Substitutions in a minibinder against CutA

The target is the divalent-cation tolerance protein CutA from Alphaproteobacteria.

Target sequence: MDSPVLVYTTWPKMETAAGAGQALVERKLAACVNIMPEMVSIFPWRGRVEEVREVVMIIKTRQDRLEETMSAVAEMHPYDTPAVLALPLMAVHPGYAKWIVEETTEA

Starting binder sequence: RSVNLLRLPDGRYYAYAKFRTERGVYALEGTLDEEGIAEIYLYRSEGRPAEEYLVERVPVEDLEEFERLFREIVEEVVEEAER

Every structure and binding outcome described here is a computational prediction, not a measurement.

The first variant changes the binder's loop residue Arg48 to Ile, and predicted binding is essentially unchanged. Arginine forms a salt bridge with target Glu54 and rests against Tyr79, whereas isoleucine meets the target's Phe43, Trp45 and Thr81. The new nonpolar contact may offset the lost charge pair. The starting design remains the template, the design on which further substitutions are made.

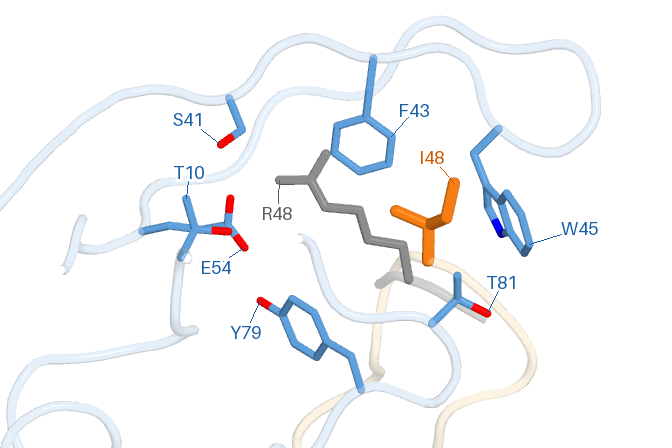
Arg48 to Ile near target Phe43, Trp45, Glu54 and Tyr79, with the old side chain gray, the new one orange and target residues blue. The close-ups each come from a single predicted structure, whose polar contacts are dashed; only those that persist from model to model count as bonds in the text.

Changing Arg12 to Lys, in the binder's second strand, reduces predicted binding. Arginine lies against target Glu15 and pairs with its charge; with lysine, the binder cannot be placed reliably. Since the charge is retained, arginine's reach or broad guanidinium group may matter. The template keeps Arg12.

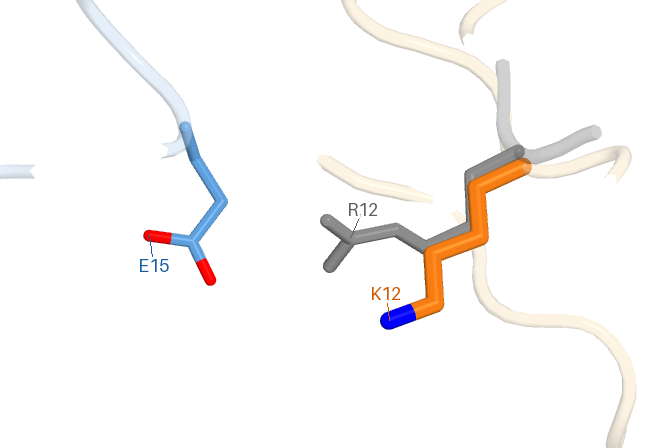
Arg12 to Lys beside target Glu15.

With Arg7 to Ala in the first strand and Arg48 to Gln in the loop, predicted affinity decreases. Arg7 only grazes target Gln22, while Arg48 supplies the Glu54 salt bridge. Glutamine offers neither that charge nor isoleucine's hydrophobic surface, but the variant's position is uncertain and either substitution could be responsible. Neither is kept.

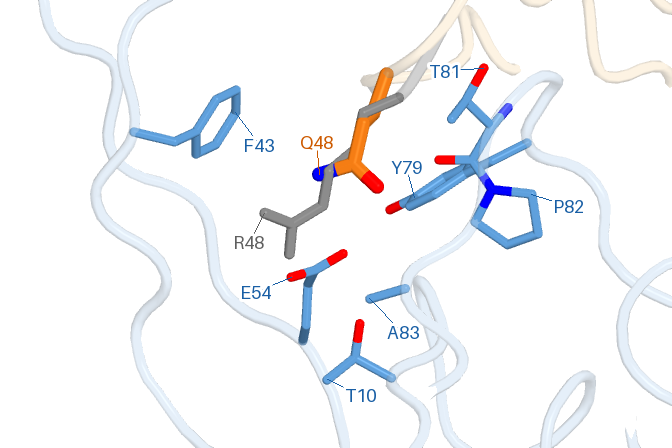
Arg48 to Gln, with target Phe43, Glu54, Tyr79 and Thr81.

Tyr16 to Val and Thr31 to Val, in the second and third strands, together reduce predicted binding. Tyr16 leans on target Met76 and hydrogen-bonds to the backbone of Met76 and His77; Thr31 merely brushes target Glu15. No dependable complex emerges. Losing the large ring is the likelier cause, though the pair does not isolate it, and the template stands.

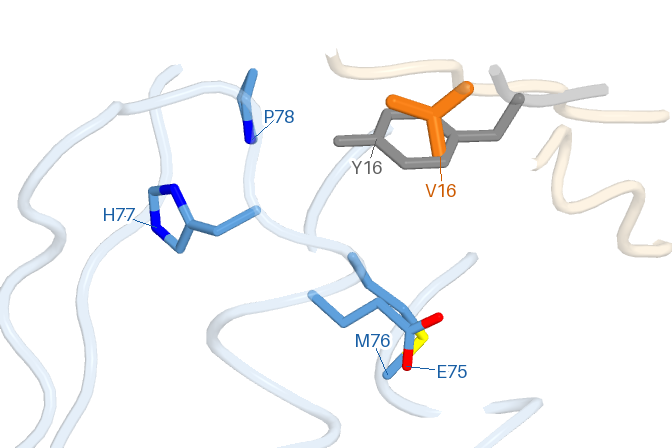
Tyr16 to Val, with target Met76, His77 and Pro78.

The next variant combines Tyr16 to Phe with Arg48 to Pro, and predicted binding is greatly improved. Phe16 gives up the hydroxyl's hydrogen bonds but lies across target Met76, His77 and Pro78. Pro48 trades the Glu54 salt bridge and Tyr79 contact for a place against target Trp45. Binder Lys18 also shifts a backbone hydrogen bond from target Glu75 to Tyr79 and settles against His77, while binder Tyr14 gains contact with target Thr16.

A fully nonpolar ring may fit its site better, and proline may stiffen the loop, but their contributions cannot be separated. This variant becomes the template.

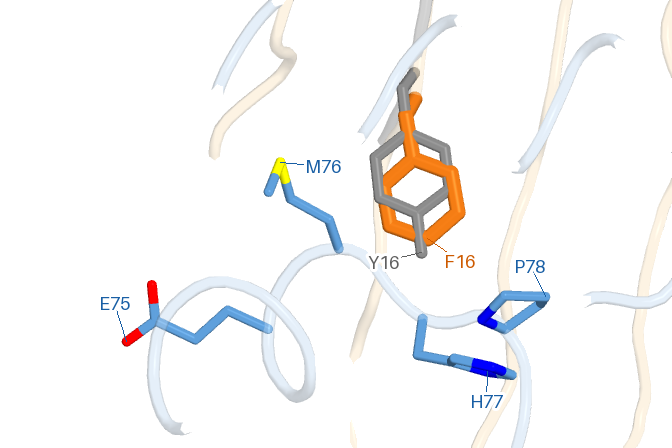
Tyr16 to Phe, with target Met76, His77 and Pro78.

Predicted affinity decreases sharply with Lys18 to Asp, in the second strand, and Tyr43 to Ser, in the fourth. Lys18 hydrogen-bonds to the target backbone at Ala74, His77 and Tyr79, near the end of a helix, where exposed carbonyls generally favor a positive charge. Tyr43 covers target Pro12 and Pro78 and hydrogen-bonds to Lys13. Aspartate reverses the charge and serine removes the ring, so either could explain why the binder finds no reliable position. Both are dropped.

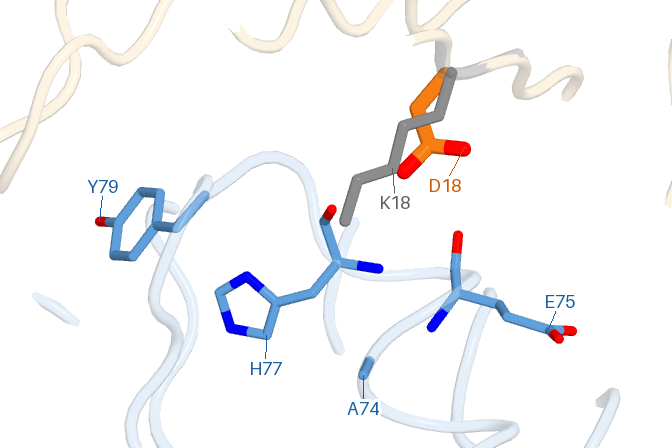
Lys18 to Asp, with the variant overlaid on the earlier design's pose, near target Ala74, His77 and Tyr79.

Replacing the second strand's Tyr14 with Ile greatly reduces predicted binding. Tyrosine lies against Thr16 and Gly19 of a target helix, where glycine's lack of a side chain leaves room for a flat ring. The isoleucine variant has no well-defined placement, suggesting that hydrophobicity alone is insufficient. Tyr14 stays.

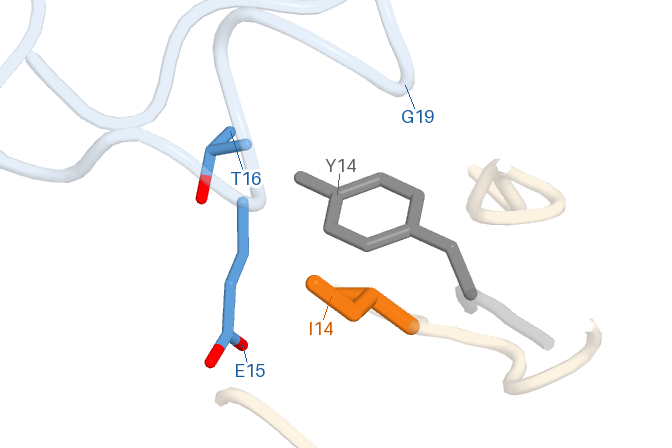
Tyr14 to Ile, with target Glu15, Thr16 and Gly19.

Lys18 to Leu, paired with Gly47 to Tyr in the loop, also brings a large decrease in predicted affinity. Leucine cannot donate lysine's side-chain hydrogen bonds. Gly47 bonds backbone to backbone with target Asp80 and Thr81, a close approach that a bulky residue could obstruct. The complex is too uncertain to tell these explanations apart, and the template is retained.

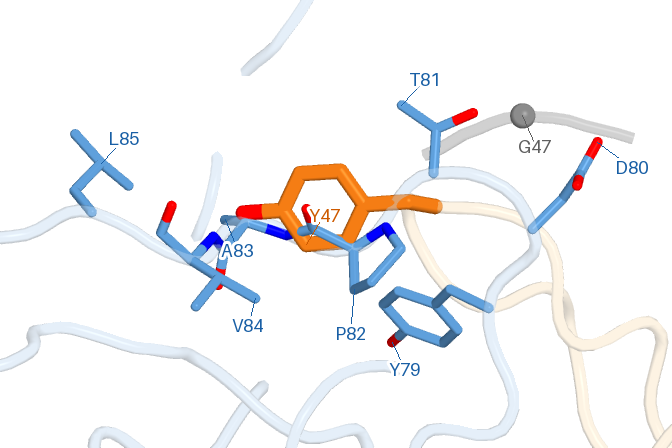
Gly47 to Tyr, with the variant overlaid on the earlier design's pose, near target Tyr79, Asp80 and Thr81.

When Arg12 to Gln accompanies Phe16 to Leu, predicted binding is much reduced. In this template Arg12 has only marginal contact with target Glu15, while Phe16 spans Met76 to Pro78. Leucine may cover that surface poorly, but the binder is not placed with confidence, and position 12 has already proved sensitive. Neither substitution is carried forward.

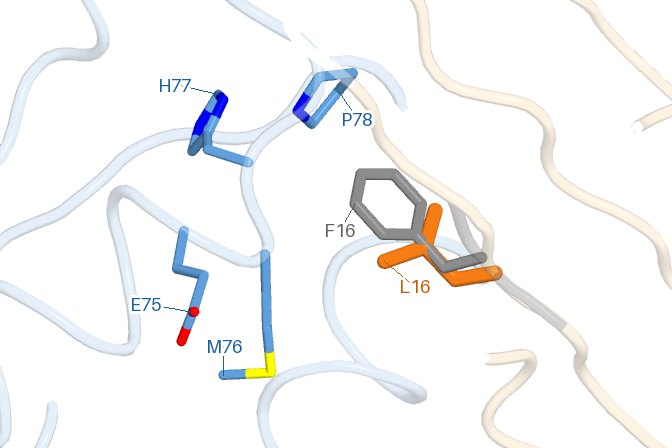
Phe16 to Leu, with target Met76, His77 and Pro78.

Tyr43 to Ala, on its own, strongly decreases predicted affinity. A methyl group can neither span target Pro12 and Pro78 nor hydrogen-bond to Lys13, and the model settles on no convincing complex. Aromatic rings stack well against proline, which probably helps make Tyr43 an anchor. The template keeps it.

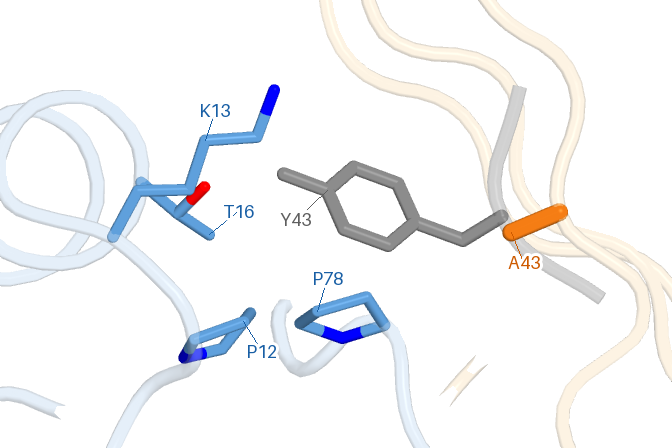
Tyr43 to Ala, with target Pro12, Lys13 and Pro78.

A variant with Arg20 to Tyr in the second strand and Ala50 to Asp in the fifth has greatly reduced predicted binding. Arg20's salt bridge to target Asp80 disappears, and tyrosine makes no lasting contact in its place. Asp50 keeps alanine's contact with target Tyr79 and adds a hydrogen bond to the Asp80 backbone, but may bring its negative charge uncomfortably close to that acidic residue. Binder Ser45 also loses contact with Tyr79. The cause is not isolated, and the pair is discarded.

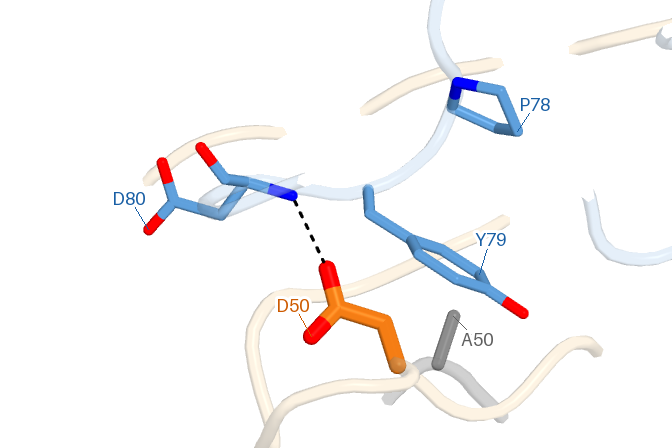
Ala50 to Asp, with target Pro78, Tyr79 and Asp80.

Predicted binding is greatly reduced by Phe16 to His alone. Histidine still touches target Met76 but no longer His77 or Pro78, and binder Ser45 loses both its Tyr79 contact and its hydrogen bond to the Asp80 backbone. A smaller, more polar ring seems a poor match for this site, so Phe16 stays.

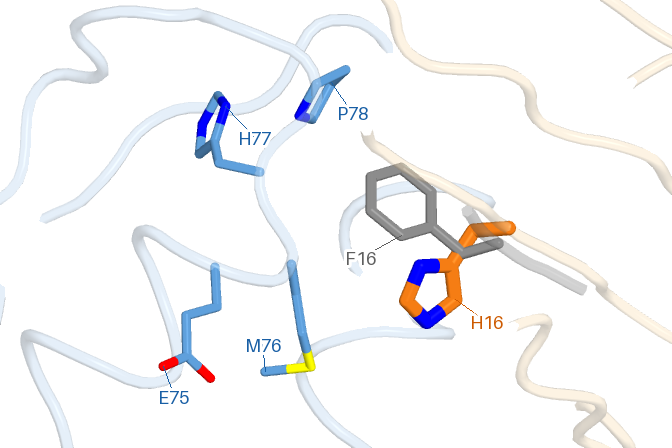
Phe16 to His, with target Met76, His77 and Pro78.

Enlarging Val25 to Leu, in the third strand, decreases predicted affinity. Leucine keeps valine's contact with target Asp80 and reaches Tyr79 as well. However, binder Lys18 loses its contact with target His77, and its backbone hydrogen bond moves from Tyr79 back to Glu75. The extra bulk may displace the lysine from a better arrangement. Val25 is retained.

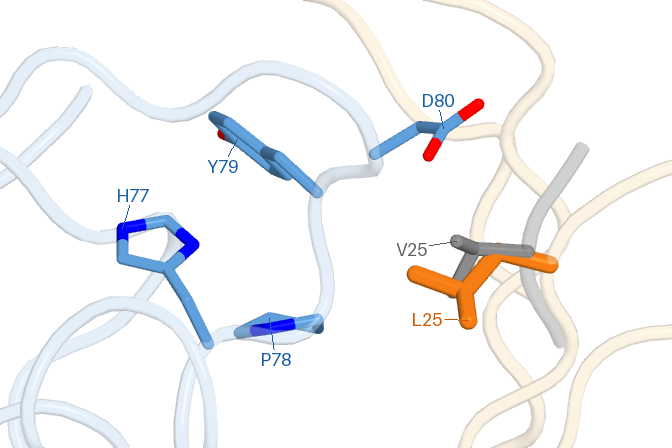
Val25 to Leu, with target His77, Tyr79 and Asp80.

With the loop residue Pro49 changed to Arg, predicted binding is improved. Arginine preserves proline's contacts with target Phe43 and Trp45 and adds a salt bridge to Glu54, which lost its partner when binder Arg48 was replaced. A long side chain with a charged tip plausibly suits aromatic residues bordered by an acid. Binder Glu51 also takes over from Glu46 in pairing with target Arg46. This variant is the new template.

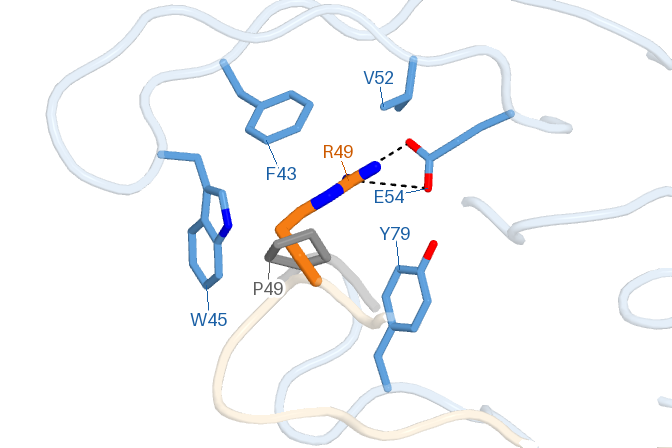
Pro49 to Arg, with target Phe43, Trp45 and Glu54.

Asn4 to Leu, in the first strand, increases predicted affinity. Asparagine has no consistent contact with the target, whereas leucine reaches Met76, which binder Phe16 also touches. Covering more of the methionine's nonpolar surface appears to outweigh the loss of a hydrogen bond from binder Glu29 to the target Thr16 backbone. Leu4 joins the template.

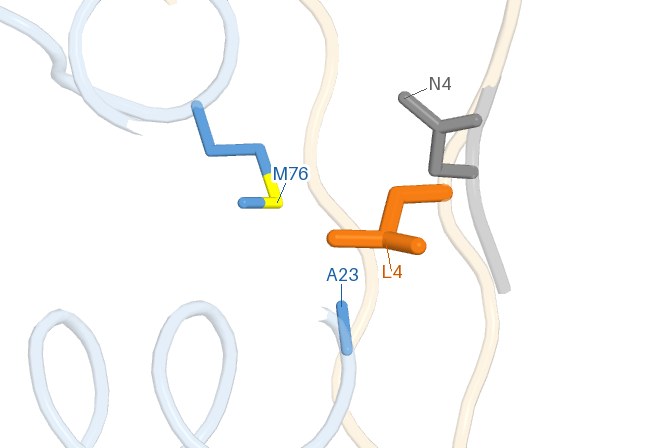
Asn4 to Leu, with target Ala23 and Met76.

Changing Tyr14 to Thr reduces predicted binding. Tyrosine here covers target Glu15, Thr16 and Gly19, while threonine only skims Glu15 and Gly19. Target Lys13 also loses its salt bridge with binder Glu29 and its hydrogen bond with binder Tyr43. Like isoleucine, this branched side chain seems unable to stand in for the ring, and it is not adopted.

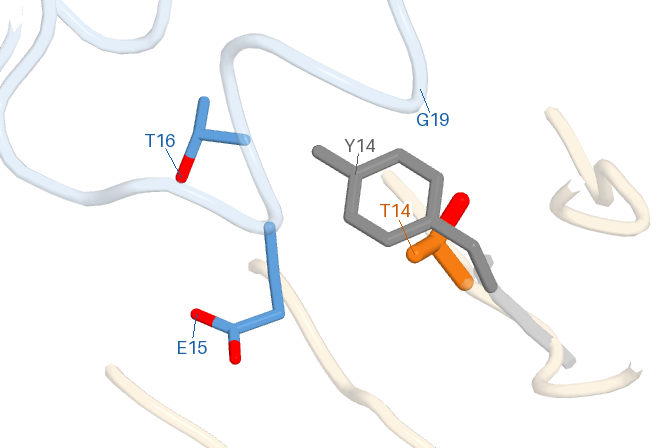
Tyr14 to Thr, with target Glu15, Thr16 and Gly19.

Arg20 to Leu leaves predicted binding about the same. The salt bridge to target Asp80 is lost and leucine finds no persistent partner, so that charge pair apparently contributes little. This points toward Asp50 as the problem in the earlier double substitution, although tyrosine at position 20 is not tested alone. The template keeps Arg20.

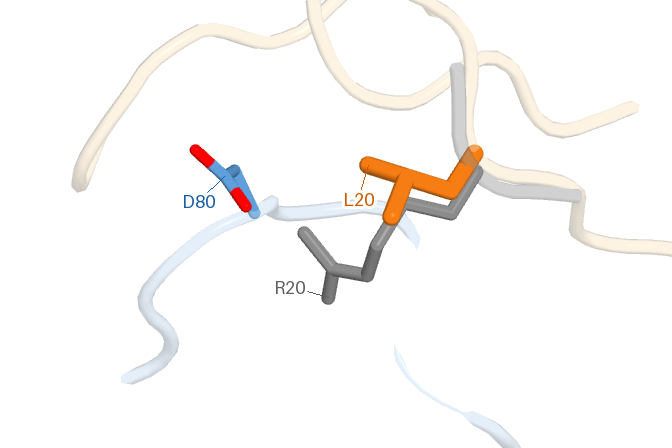
Arg20 to Leu beside target Asp80.

For Tyr43 to Arg, predicted affinity decreases substantially. Arginine still reaches target Pro12 and Pro78 and adds Tyr79, but the hydrogen bond to target Lys13 gives way to neighboring positive charges. Binder Phe16 also loses contact with target His77, and binder Lys18 loses its bond to the Tyr79 backbone. Repulsion and the missing ring probably both contribute. Tyr43 remains.

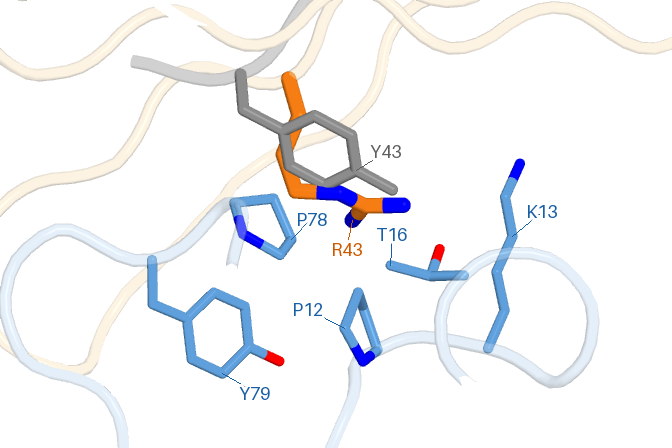
Tyr43 to Arg, with target Pro12, Lys13, Pro78 and Tyr79.

Combining Leu8 to Met, in the first strand, with Tyr14 to Phe greatly reduces predicted binding. Leucine sits against target Glu15 and Ala18, whereas methionine only brushes Ala18 and Gly19. Phenylalanine keeps tyrosine's contacts with Thr16 and Gly19 but loses Glu15. The salt bridges from binder Arg49 and Glu51 also disappear. A looser fit on the helix may shift the whole binder, but neither substitution can be singled out, and neither is kept.

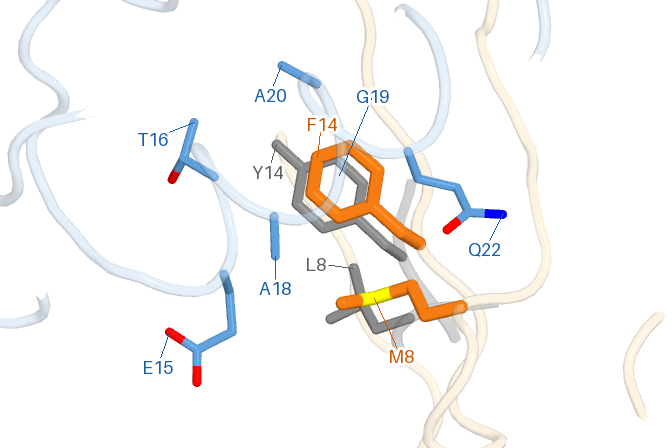
Leu8 to Met and Tyr14 to Phe, with target Glu15, Thr16, Ala18 and Gly19.

The best design overall carries Asn4 to Leu, Tyr16 to Phe, Arg48 to Pro and Pro49 to Arg. Its predicted binding is greatly improved over the start, and its interface is modelled with confidence.

Final binder sequence: RSVLLLRLPDGRYYAFAKFRTERGVYALEGTLDEEGIAEIYLYRSEGPRAEEYLVERVPVEDLEEFERLFREIVEEVVEEAER

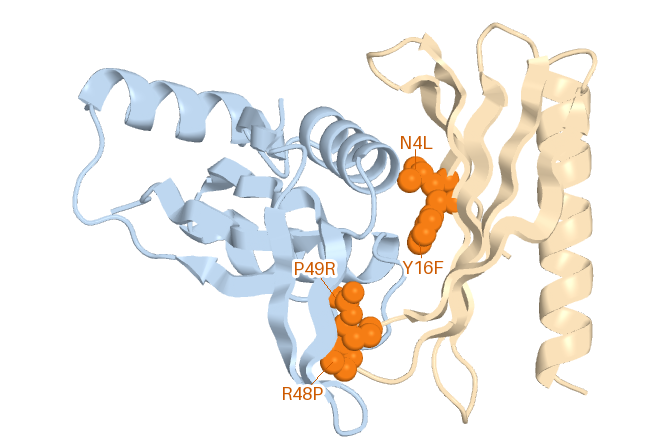
The final complex, with the target pale blue, the binder pale orange and side chains that differ from the start as orange spheres.

The predictions favor a binder whose strands present aromatic and nonpolar side chains to CutA: phenylalanine at position 16 over target Met76 to Pro78, leucine at 4 against Met76, tyrosine at 43 across Pro12 and Pro78, and tyrosine at 14 along the helix around Gly19. Arginine suits position 49, beside target Phe43, Trp45 and Glu54, and is preferred to lysine at 12, facing Glu15. On evidence from paired substitutions only, the predictions also support binder Lys18 against the target backbone, Gly47 for close backbone pairing, Pro48 against Trp45, and Leu8 and Ala50 as they are. Position 20 can do without its salt bridge.

They disfavor small or branched replacements for the aromatic residues, histidine at 16, extra bulk at 25, a positive charge at 43 beside target Lys13, and possibly an acid at 50 near target Asp80.